# Reading a helical minibinder against DNA-deoxyinosine glycosylase

The target is DNA-deoxyinosine glycosylase, shown here as a sequence that may be one domain of the protein. The binder is an 82-residue helical minibinder.

Target sequence: MTGEEPRARHFAPVADARTRVLILGSLPGVASLAAGQYYAHPRNGFWRLVGGVIGADLAALPYPARLDALRAAGIGLWDVVGSATRRGSLDQAIRDPEFADLAGLVATLPDLRAIAFNGATAARHGRARLADLWPGERAPDLLALPSSSPAHTLPLAEKARRWDALREYLG

Starting binder sequence: SKSRLEKAADELEKEVSEAGSLTQDEAYELLRKVTQDYGLSAEEIEELAEIVGEVIENQGPDMDLEKLKKAIEKLKEKVRSQ

The two are predicted to dock like this:
Amino acid sequence: MTGEEPRARHFAPVADARTRVLILGSLPGVASLAAGQYYAHPRNGFWRLVGGVIGADLAALPYPARLDALRAAGIGLWDVVGSATRRGSLDQAIRDPEFADLAGLVATLPDLRAIAFNGATAARHGRARLADLWPGERAPDLLALPSSSPAHTLPLAEKARRWDALREYLG
Amino acid sequence: SKSRLEKAADELEKEVSEAGSLTQDEAYELLRKVTQDYGLSAEEIEELAEIVGEVIENQGPDMDLEKLKKAIEKLKEKVRSQ
Repeated sequence: MTGEEPRARHFAPVADARTRVLILGSLPGVASLAAGQYYAHPRNGFWRLVGGVIGADLAALPYPARLDALRAAGIGLWDVVGSATRRGSLDQAIRDPEFADLAGLVATLPDLRAIAFNGATAARHGRARLADLWPGERAPDLLALPSSSPAHTLPLAEKARRWDALREYLG
Repeated sequence: SKSRLEKAADELEKEVSEAGSLTQDEAYELLRKVTQDYGLSAEEIEELAEIVGEVIENQGPDMDLEKLKKAIEKLKEKVRSQ
């Protein structure tokens, strides 16, 4: 029996016409899938990092209000991998990836200024998938950020200094 | 009285027991439902994910319901011991 990858393991994008920065992860971890929420693991630094960028205590908000705050600040979310086989939450366990339609999403974002990759796996796949999408047009900047995952052990304050690069695109 | 997480686990056990079959997607949908319905904290979500979510992730696209029921009972036992 051939097993097809489950589609609910890939969240719908968070984005609208206001999106200036699109943040791409690789694939949701198990805690995120269990919650149905981006970056739900309590030790994932995402909400603290982005909260610092936009000057809001996002971790103190209910999840829907976090998404509203991101949208209002011009921040979008998605993941590069649309489906895959993986054991547990680690990116290195990802096998046989099928990729999200990044070109389709980006085409709907008229004010997009930057695409930021949350971690090295997202950056590797995302850069490959986004290459050559803007022939003859001004392309958004592509940034690789240290992963917000607790598996990436750089101290949160050092991650925050790297993630602050997003601020210049949100003004 | 029962904690939010134990109540969520009871509901999850009921849903799994009533299912004839579940796909991996449907199993995650049940976890999302109980997380939202019972207002689970980030720490409760982590515990649900570690005990039940990892069992779901490590199976193929179709769930072994007996393994899933055992994982739910393990969660309930852990919560009761706290």

Where does the starting design sit? Its helices 2 and 3 face the target. On helix 2, the binder's Y28 and L31 rest against the target's L33 and A34, while R32 and T35 sit at A34 and A35. On helix 3, A42 and E46 meet the target's P42, I45 meets A35, and A49 lies against V30 and A31. Further along, E57 forms salt bridges with the target's R9 and R86. The surface is thus mostly small and apolar, with arginines around it.

Every structure here is a model, and every gain, loss or absence of change is a computed estimate, not a measurement. Each substitution is made on the working design, meaning the best one so far.

## 1. E50->D

What happens when E50, on helix 3 of the binder, becomes the shorter acid aspartate? The substitution is predicted to be tolerated, with binding about the same, and the working design stays as it is. Neither E50 nor D50 has a lasting contact with the target. The charge is also unchanged, so a neutral result is unsurprising.

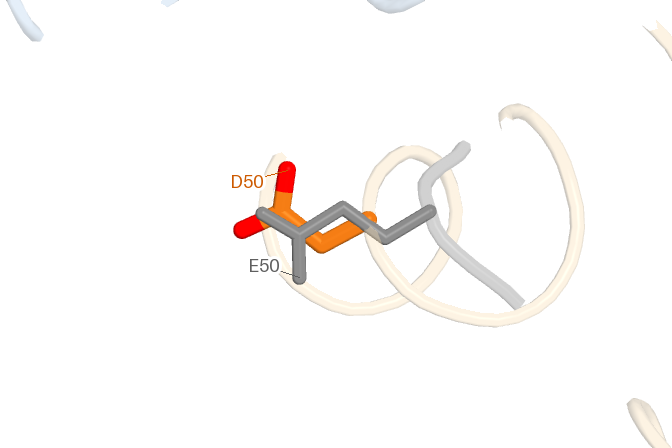
Close-up of E50->D, with the old side chain gray and the new one orange; no target residue, which would be blue, is close enough to be drawn. These views use one predicted model apiece and draw its polar contacts as dashes; some don't hold up in repeat predictions, and the text doesn't count them.

## 2. E54->D and E57->L

What if two acids near the end of helix 3 change together, E54 to the shorter aspartate and E57 to the apolar leucine? The pair is predicted to be severely damaging, and it is not carried forward. Before the change, E54 lies against the target's V30, and E57 touches V30 and G88 while pairing with R9 and R86. Afterward, the model finds no placement it can trust, so there are no new contacts to read. Leucine cannot pair with arginine, which may be part of the reason, but the two substitutions are not separated.

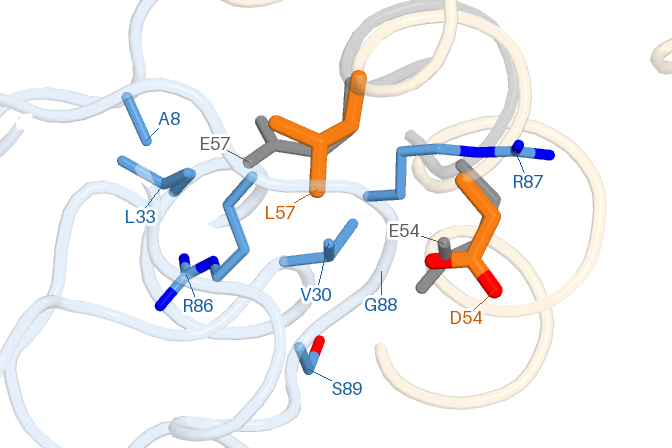
Close-up of E54->D and E57->L, with the target's A8, V30, L33, R86, R87, G88 and S89.

## 3. E43->F and E46->F

Can two aromatic rings replace the acids E43 and E46 on helix 3? This design is predicted to impair binding, so the working design is kept. E43 only grazes the target's P42 at first, and F43 has no lasting contact. E46 touches P42 and pairs with R43; F46 loses that pairing but lies against both H41 and P42. R32 also gains a side-chain hydrogen bond to the backbone of L33, while D25 loses its contact with A8. Two bulky rings may fit poorly here, though the contacts do not show which one costs more.

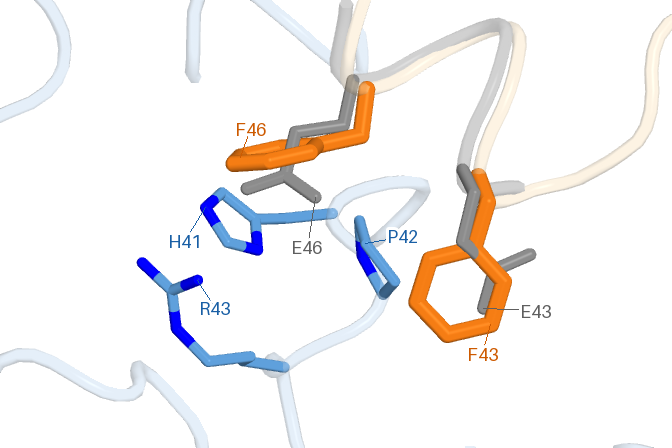
Close-up of E43->F and E46->F, with the target's H41, P42 and R43.

## 4. T35->V

What does helix 2 gain or lose when T35 swaps its hydroxyl for a methyl group, becoming valine? The modelled interface improves, and V35 joins the working design. T35 makes a hydrogen bond to the backbone of the target's A34 and rests against A35. V35 gives up the bond and keeps the contact with A35. Elsewhere, R32 gains a hydrogen bond to the backbone of L33, and D25 lets go of A8. A plausible reading is that an apolar side chain suits the alanine surface better than a polar one, even at the price of a hydrogen bond.

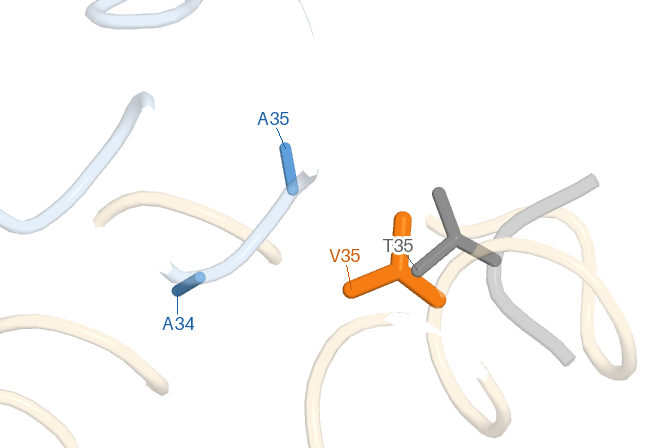
Close-up of T35->V, with the target's A34 and A35.

## 5. E46->G

And if E46 loses its side chain altogether, becoming glycine in the middle of helix 3? The substitution is predicted to boost binding, so G46 is carried forward. On paper it gives up a good deal: in the working design, E46 hydrogen-bonds to the target's H41, pairs with R43 and touches both H41 and P42. G46 keeps only a light touch on P42, while the neighboring E43 now settles against that proline. Glycine usually loosens a helix, so the gain is not obvious from the contacts. Relief from crowding beside H41 and P42 is one possible explanation.

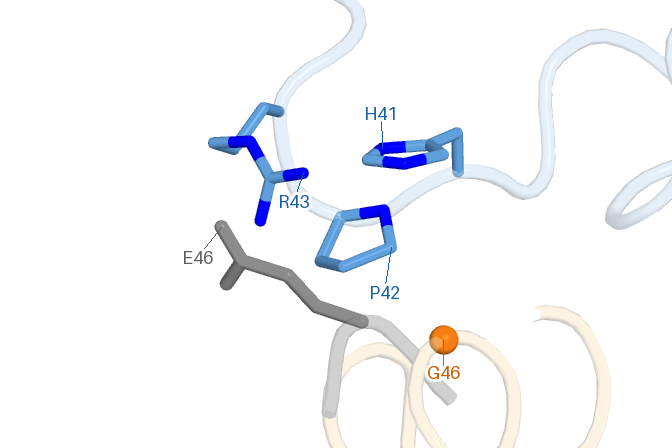
Close-up of E46->G, with the target's H41, P42 and R43.

## 6. Y28->F and R32->K

How much do the hydroxyl of Y28 and the broad charged group of R32 matter on helix 2? With both replaced, Y28 by phenylalanine and R32 by lysine, the design is predicted to diminish binding, and it is set aside. Y28 touches the target's L33 and A34; F28 touches V30 and L33 instead. R32 and K32 both keep a backbone-to-backbone hydrogen bond with A34 and contacts with A35 and G36, but K32 loses the side-chain bond to the backbone of L33. E54 gains a hydrogen bond to S89, which does not rescue the design. The lost arginine bond may contribute, although the pair leaves the blame unassigned.

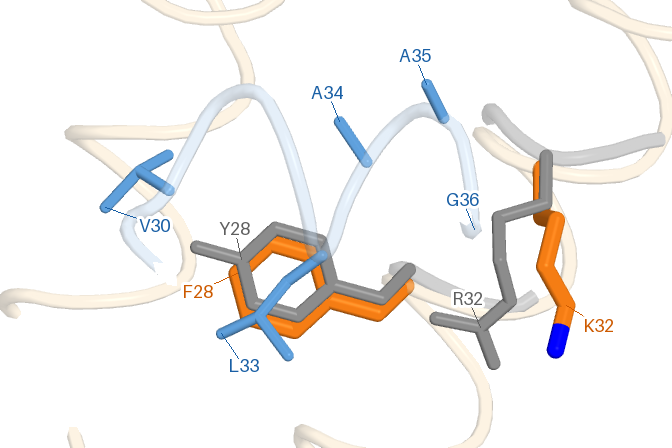
Close-up of Y28->F and R32->K, with the target's V30, L33, A34, A35 and G36.

## 7. Q24->L and I45->E

What if polarity is reversed at two places, with Q24 on helix 2 becoming leucine and I45 on helix 3 becoming glutamate? Together these are predicted to impair binding badly, and the working design does not change. Q24 hydrogen-bonds to the target's R7, and I45 rests against A35. With both replaced, the model reaches no trustworthy pose. Leucine cannot supply a side-chain hydrogen bond, and a charge is a poor match for alanine, so either change could hurt; this design cannot say which does.

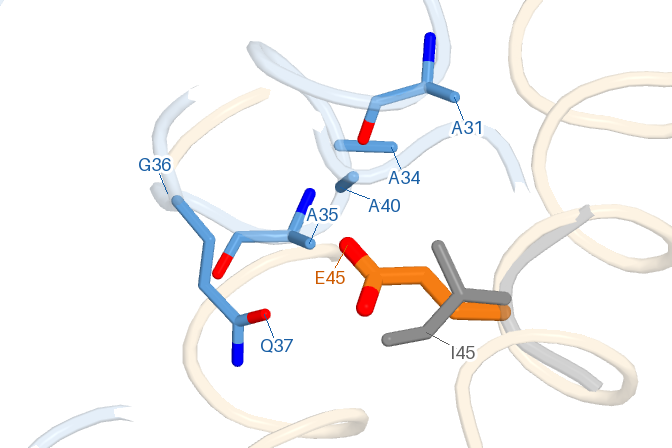
Close-up of I45->E, the variant laid onto the earlier design's pose, with the target's A31, A34, A35, G36, Q37 and A40.

## 8. I45->L

Is a gentler change at I45 acceptable, from isoleucine to leucine, which has the same atoms branched differently? The substitution is predicted to be highly damaging, and I45 stays. Counting contacts would suggest otherwise: I45 touches only the target's A35, whereas L45 reaches A34, A35 and A40, and E57 pairs with R86. However, V35 loses its own contact with A35. The shape of the side chain, more than its greasiness, seems to matter here, perhaps because leucine disturbs the fit around A35.

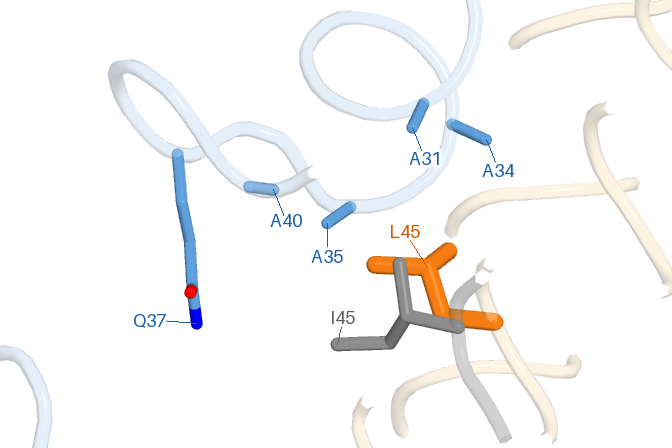
Close-up of I45->L, with the target's A31, A34, A35, Q37 and A40.

## 9. L48->M

Does L48, on helix 3, have room to become the more flexible methionine? The modelled interface deteriorates, so leucine is retained. L48 has no lasting contact with the target, and M48 merely brushes A34. The target contacts therefore do not explain the loss. L48 may instead help hold the binder's own helices together, but that is only an inference.

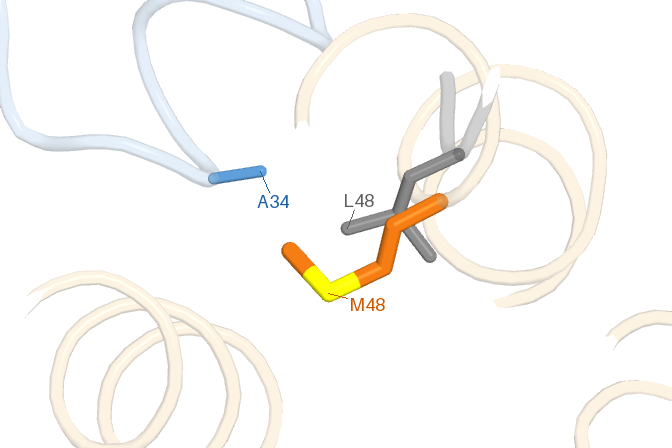
Close-up of L48->M, with the target's A34.

## 10. Q24->D

With arginine nearby, would an acid serve at Q24 on helix 2? Q24->D is predicted to diminish binding greatly, and glutamine is kept. Q24 hydrogen-bonds to the target's R7, whereas D24 has no lasting contact, despite a charge that could in principle attract arginine. The whole pose shifts as well, and E43 comes away from P42. Aspartate is shorter than glutamine, so it may simply fail to reach.

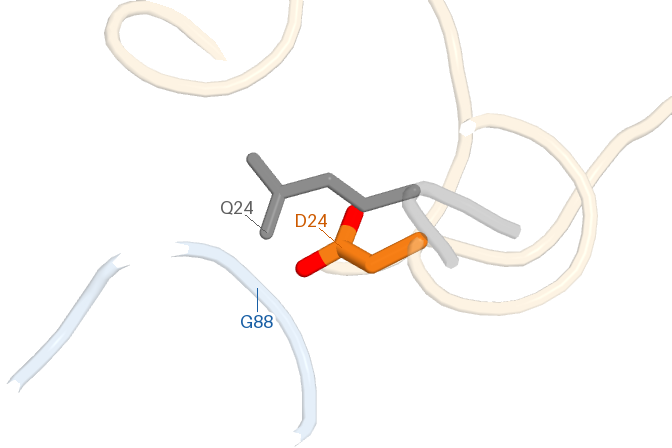
Close-up of Q24->D, the old binder laid onto the new pose, with the target's G88.

## 11. S41->N and E50->D

What if S41, in the loop before helix 3, becomes asparagine while E50 becomes aspartate? The pair is predicted to be advantageous, and both substitutions enter the working design. Neither S41 nor N41 has a lasting contact with the target. E50 has none either, but D50 now hydrogen-bonds to the target's H41. That new polar contact is a likely contributor, though this design alone cannot divide the credit between the two changes.

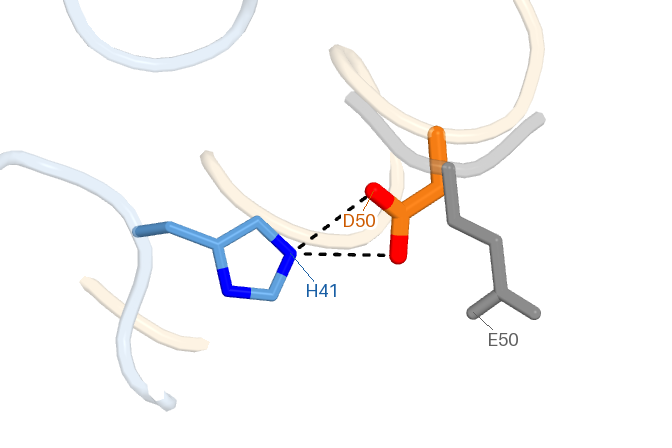
Close-up of E50->D, with the target's H41.

## 12. D62->N

Does the negative charge of D62, in a loop, do anything for binding? Replacing it with neutral asparagine is predicted to be tolerated, with no real change, and D62 remains. Neither side chain has a lasting contact with the target, which fits a position where charge matters little.

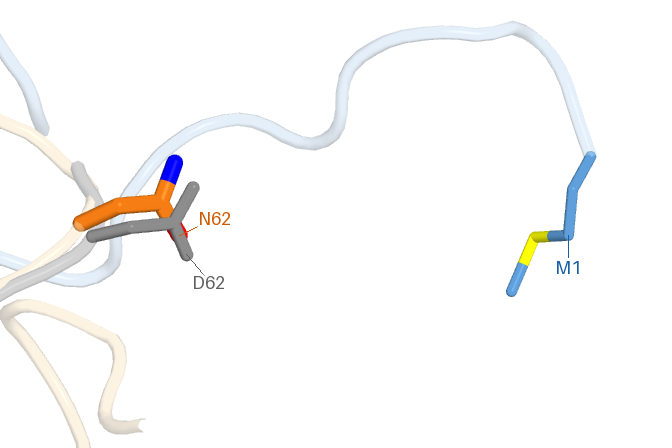
Close-up of D62->N, with the target's M1.

## 13. Y28->R

Can Y28 on helix 2 give up its aromatic ring for the long, positively charged side chain of arginine? The substitution is predicted to impair binding, so tyrosine stays. Y28 rests against the target's L33 and A34. R28 abandons both and makes a hydrogen bond to the backbone of R7 instead. One new polar contact apparently does not repay the lost apolar ones, since a charged group suits leucine and alanine poorly.

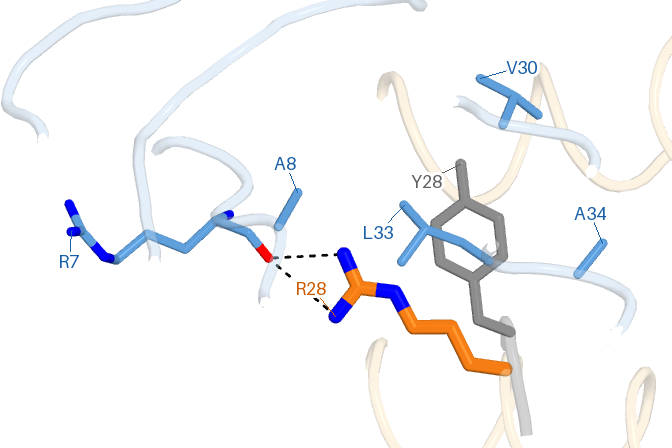
Close-up of Y28->R, with the target's R7, A8, V30, L33 and A34.

## 14. D50->E

Now that aspartate occupies position 50 on helix 3, does it matter if glutamate returns while N41 stays? Yes: D50->E is predicted to diminish binding, and D50 is kept. The hydrogen bond from D50 to the target's H41 disappears, and E50 finds no lasting contact. Both residues carry the same charge, so length is the likely difference. This isolates a benefit of D50 in the working design, while N41 on its own remains untested.

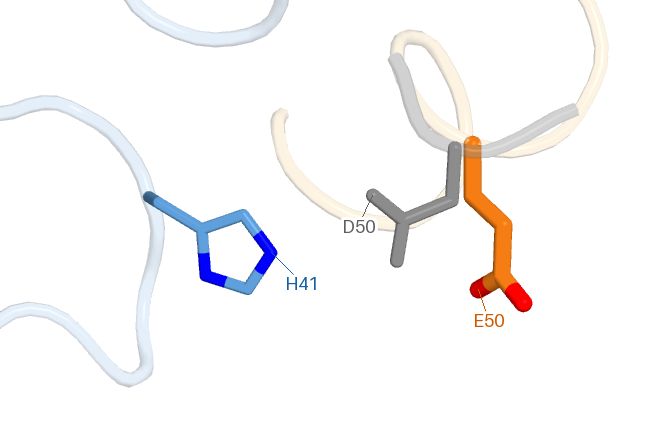
Close-up of D50->E, with the target's H41.

## 15. E43->I

Does E43, on helix 3, need its charge, or will apolar isoleucine do? E43->I is predicted to be tolerated, leaving binding about the same, and glutamate stays. E43 rests against the target's P42, and I43 touches it only lightly. The charge has no partner on the target here, which may be why losing it costs little.

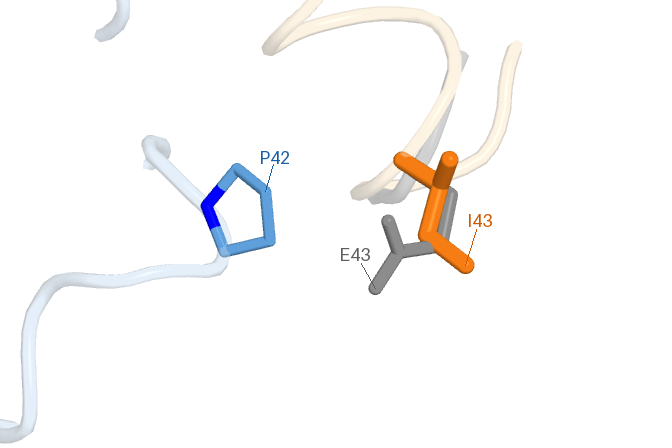
Close-up of E43->I, with the target's P42.

## The design that comes out ahead

Which design ends up best? It is the starting binder with V35, G46, N41 and D50, and it is predicted to bind far better than the original.

Final binder sequence: SKSRLEKAADELEKEVSEAGSLTQDEAYELLRKVVQDYGLNAEEIGELADIVGEVIENQGPDMDLEKLKKAIEKLKEKVRSQ

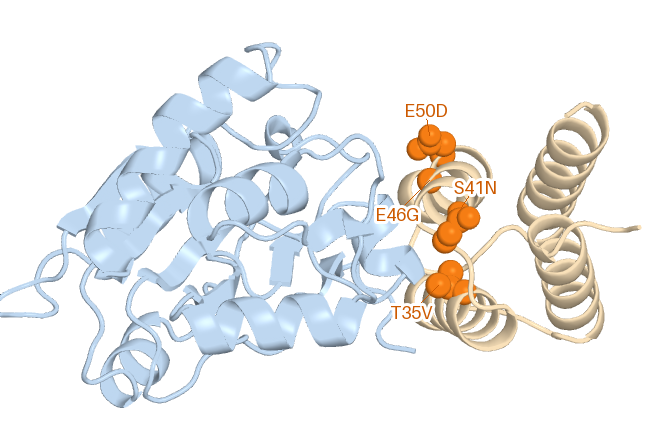
The whole final complex, with the target pale blue, the binder pale orange, and the side chains that differ from the start as orange spheres.

## What does this target want from a binder?

The predictions favor a snug, mostly apolar face on helices 2 and 3, set against the target's V30, A31, L33, A34 and A35. Position 35 does better with valine than with threonine. Position 45 favors isoleucine: leucine is far worse despite touching more, and glutamate fails in a pair. Position 28 favors tyrosine; arginine is worse there, and phenylalanine was tried only alongside R32->K. That same pair gives a tentative reason to keep R32, which bonds to the backbone of L33 and A34.

Around H41 and P42, the predictions favor restraint. Glycine beats glutamate at position 46, and phenylalanine there does poorly in a pair. Aspartate at position 50 is worth having when it reaches H41, but the same residue is neutral in the starting design, so its value depends on its surroundings. Position 43 is more forgiving.

Near the target's arginines, glutamine is the safer choice at position 24, even though its bond to R7 is not among the final model's contacts. D25 pairs with R9 there. E54 and E57 are best left alone, since changing both is very costly, though their separate roles are unknown.

What should be avoided? Mainly charge against the alanine surface, bulk beside H41 and P42, and the assumption that more contacts mean a better design. L48 carries a further caution: a residue that does not touch the target can still matter to the prediction.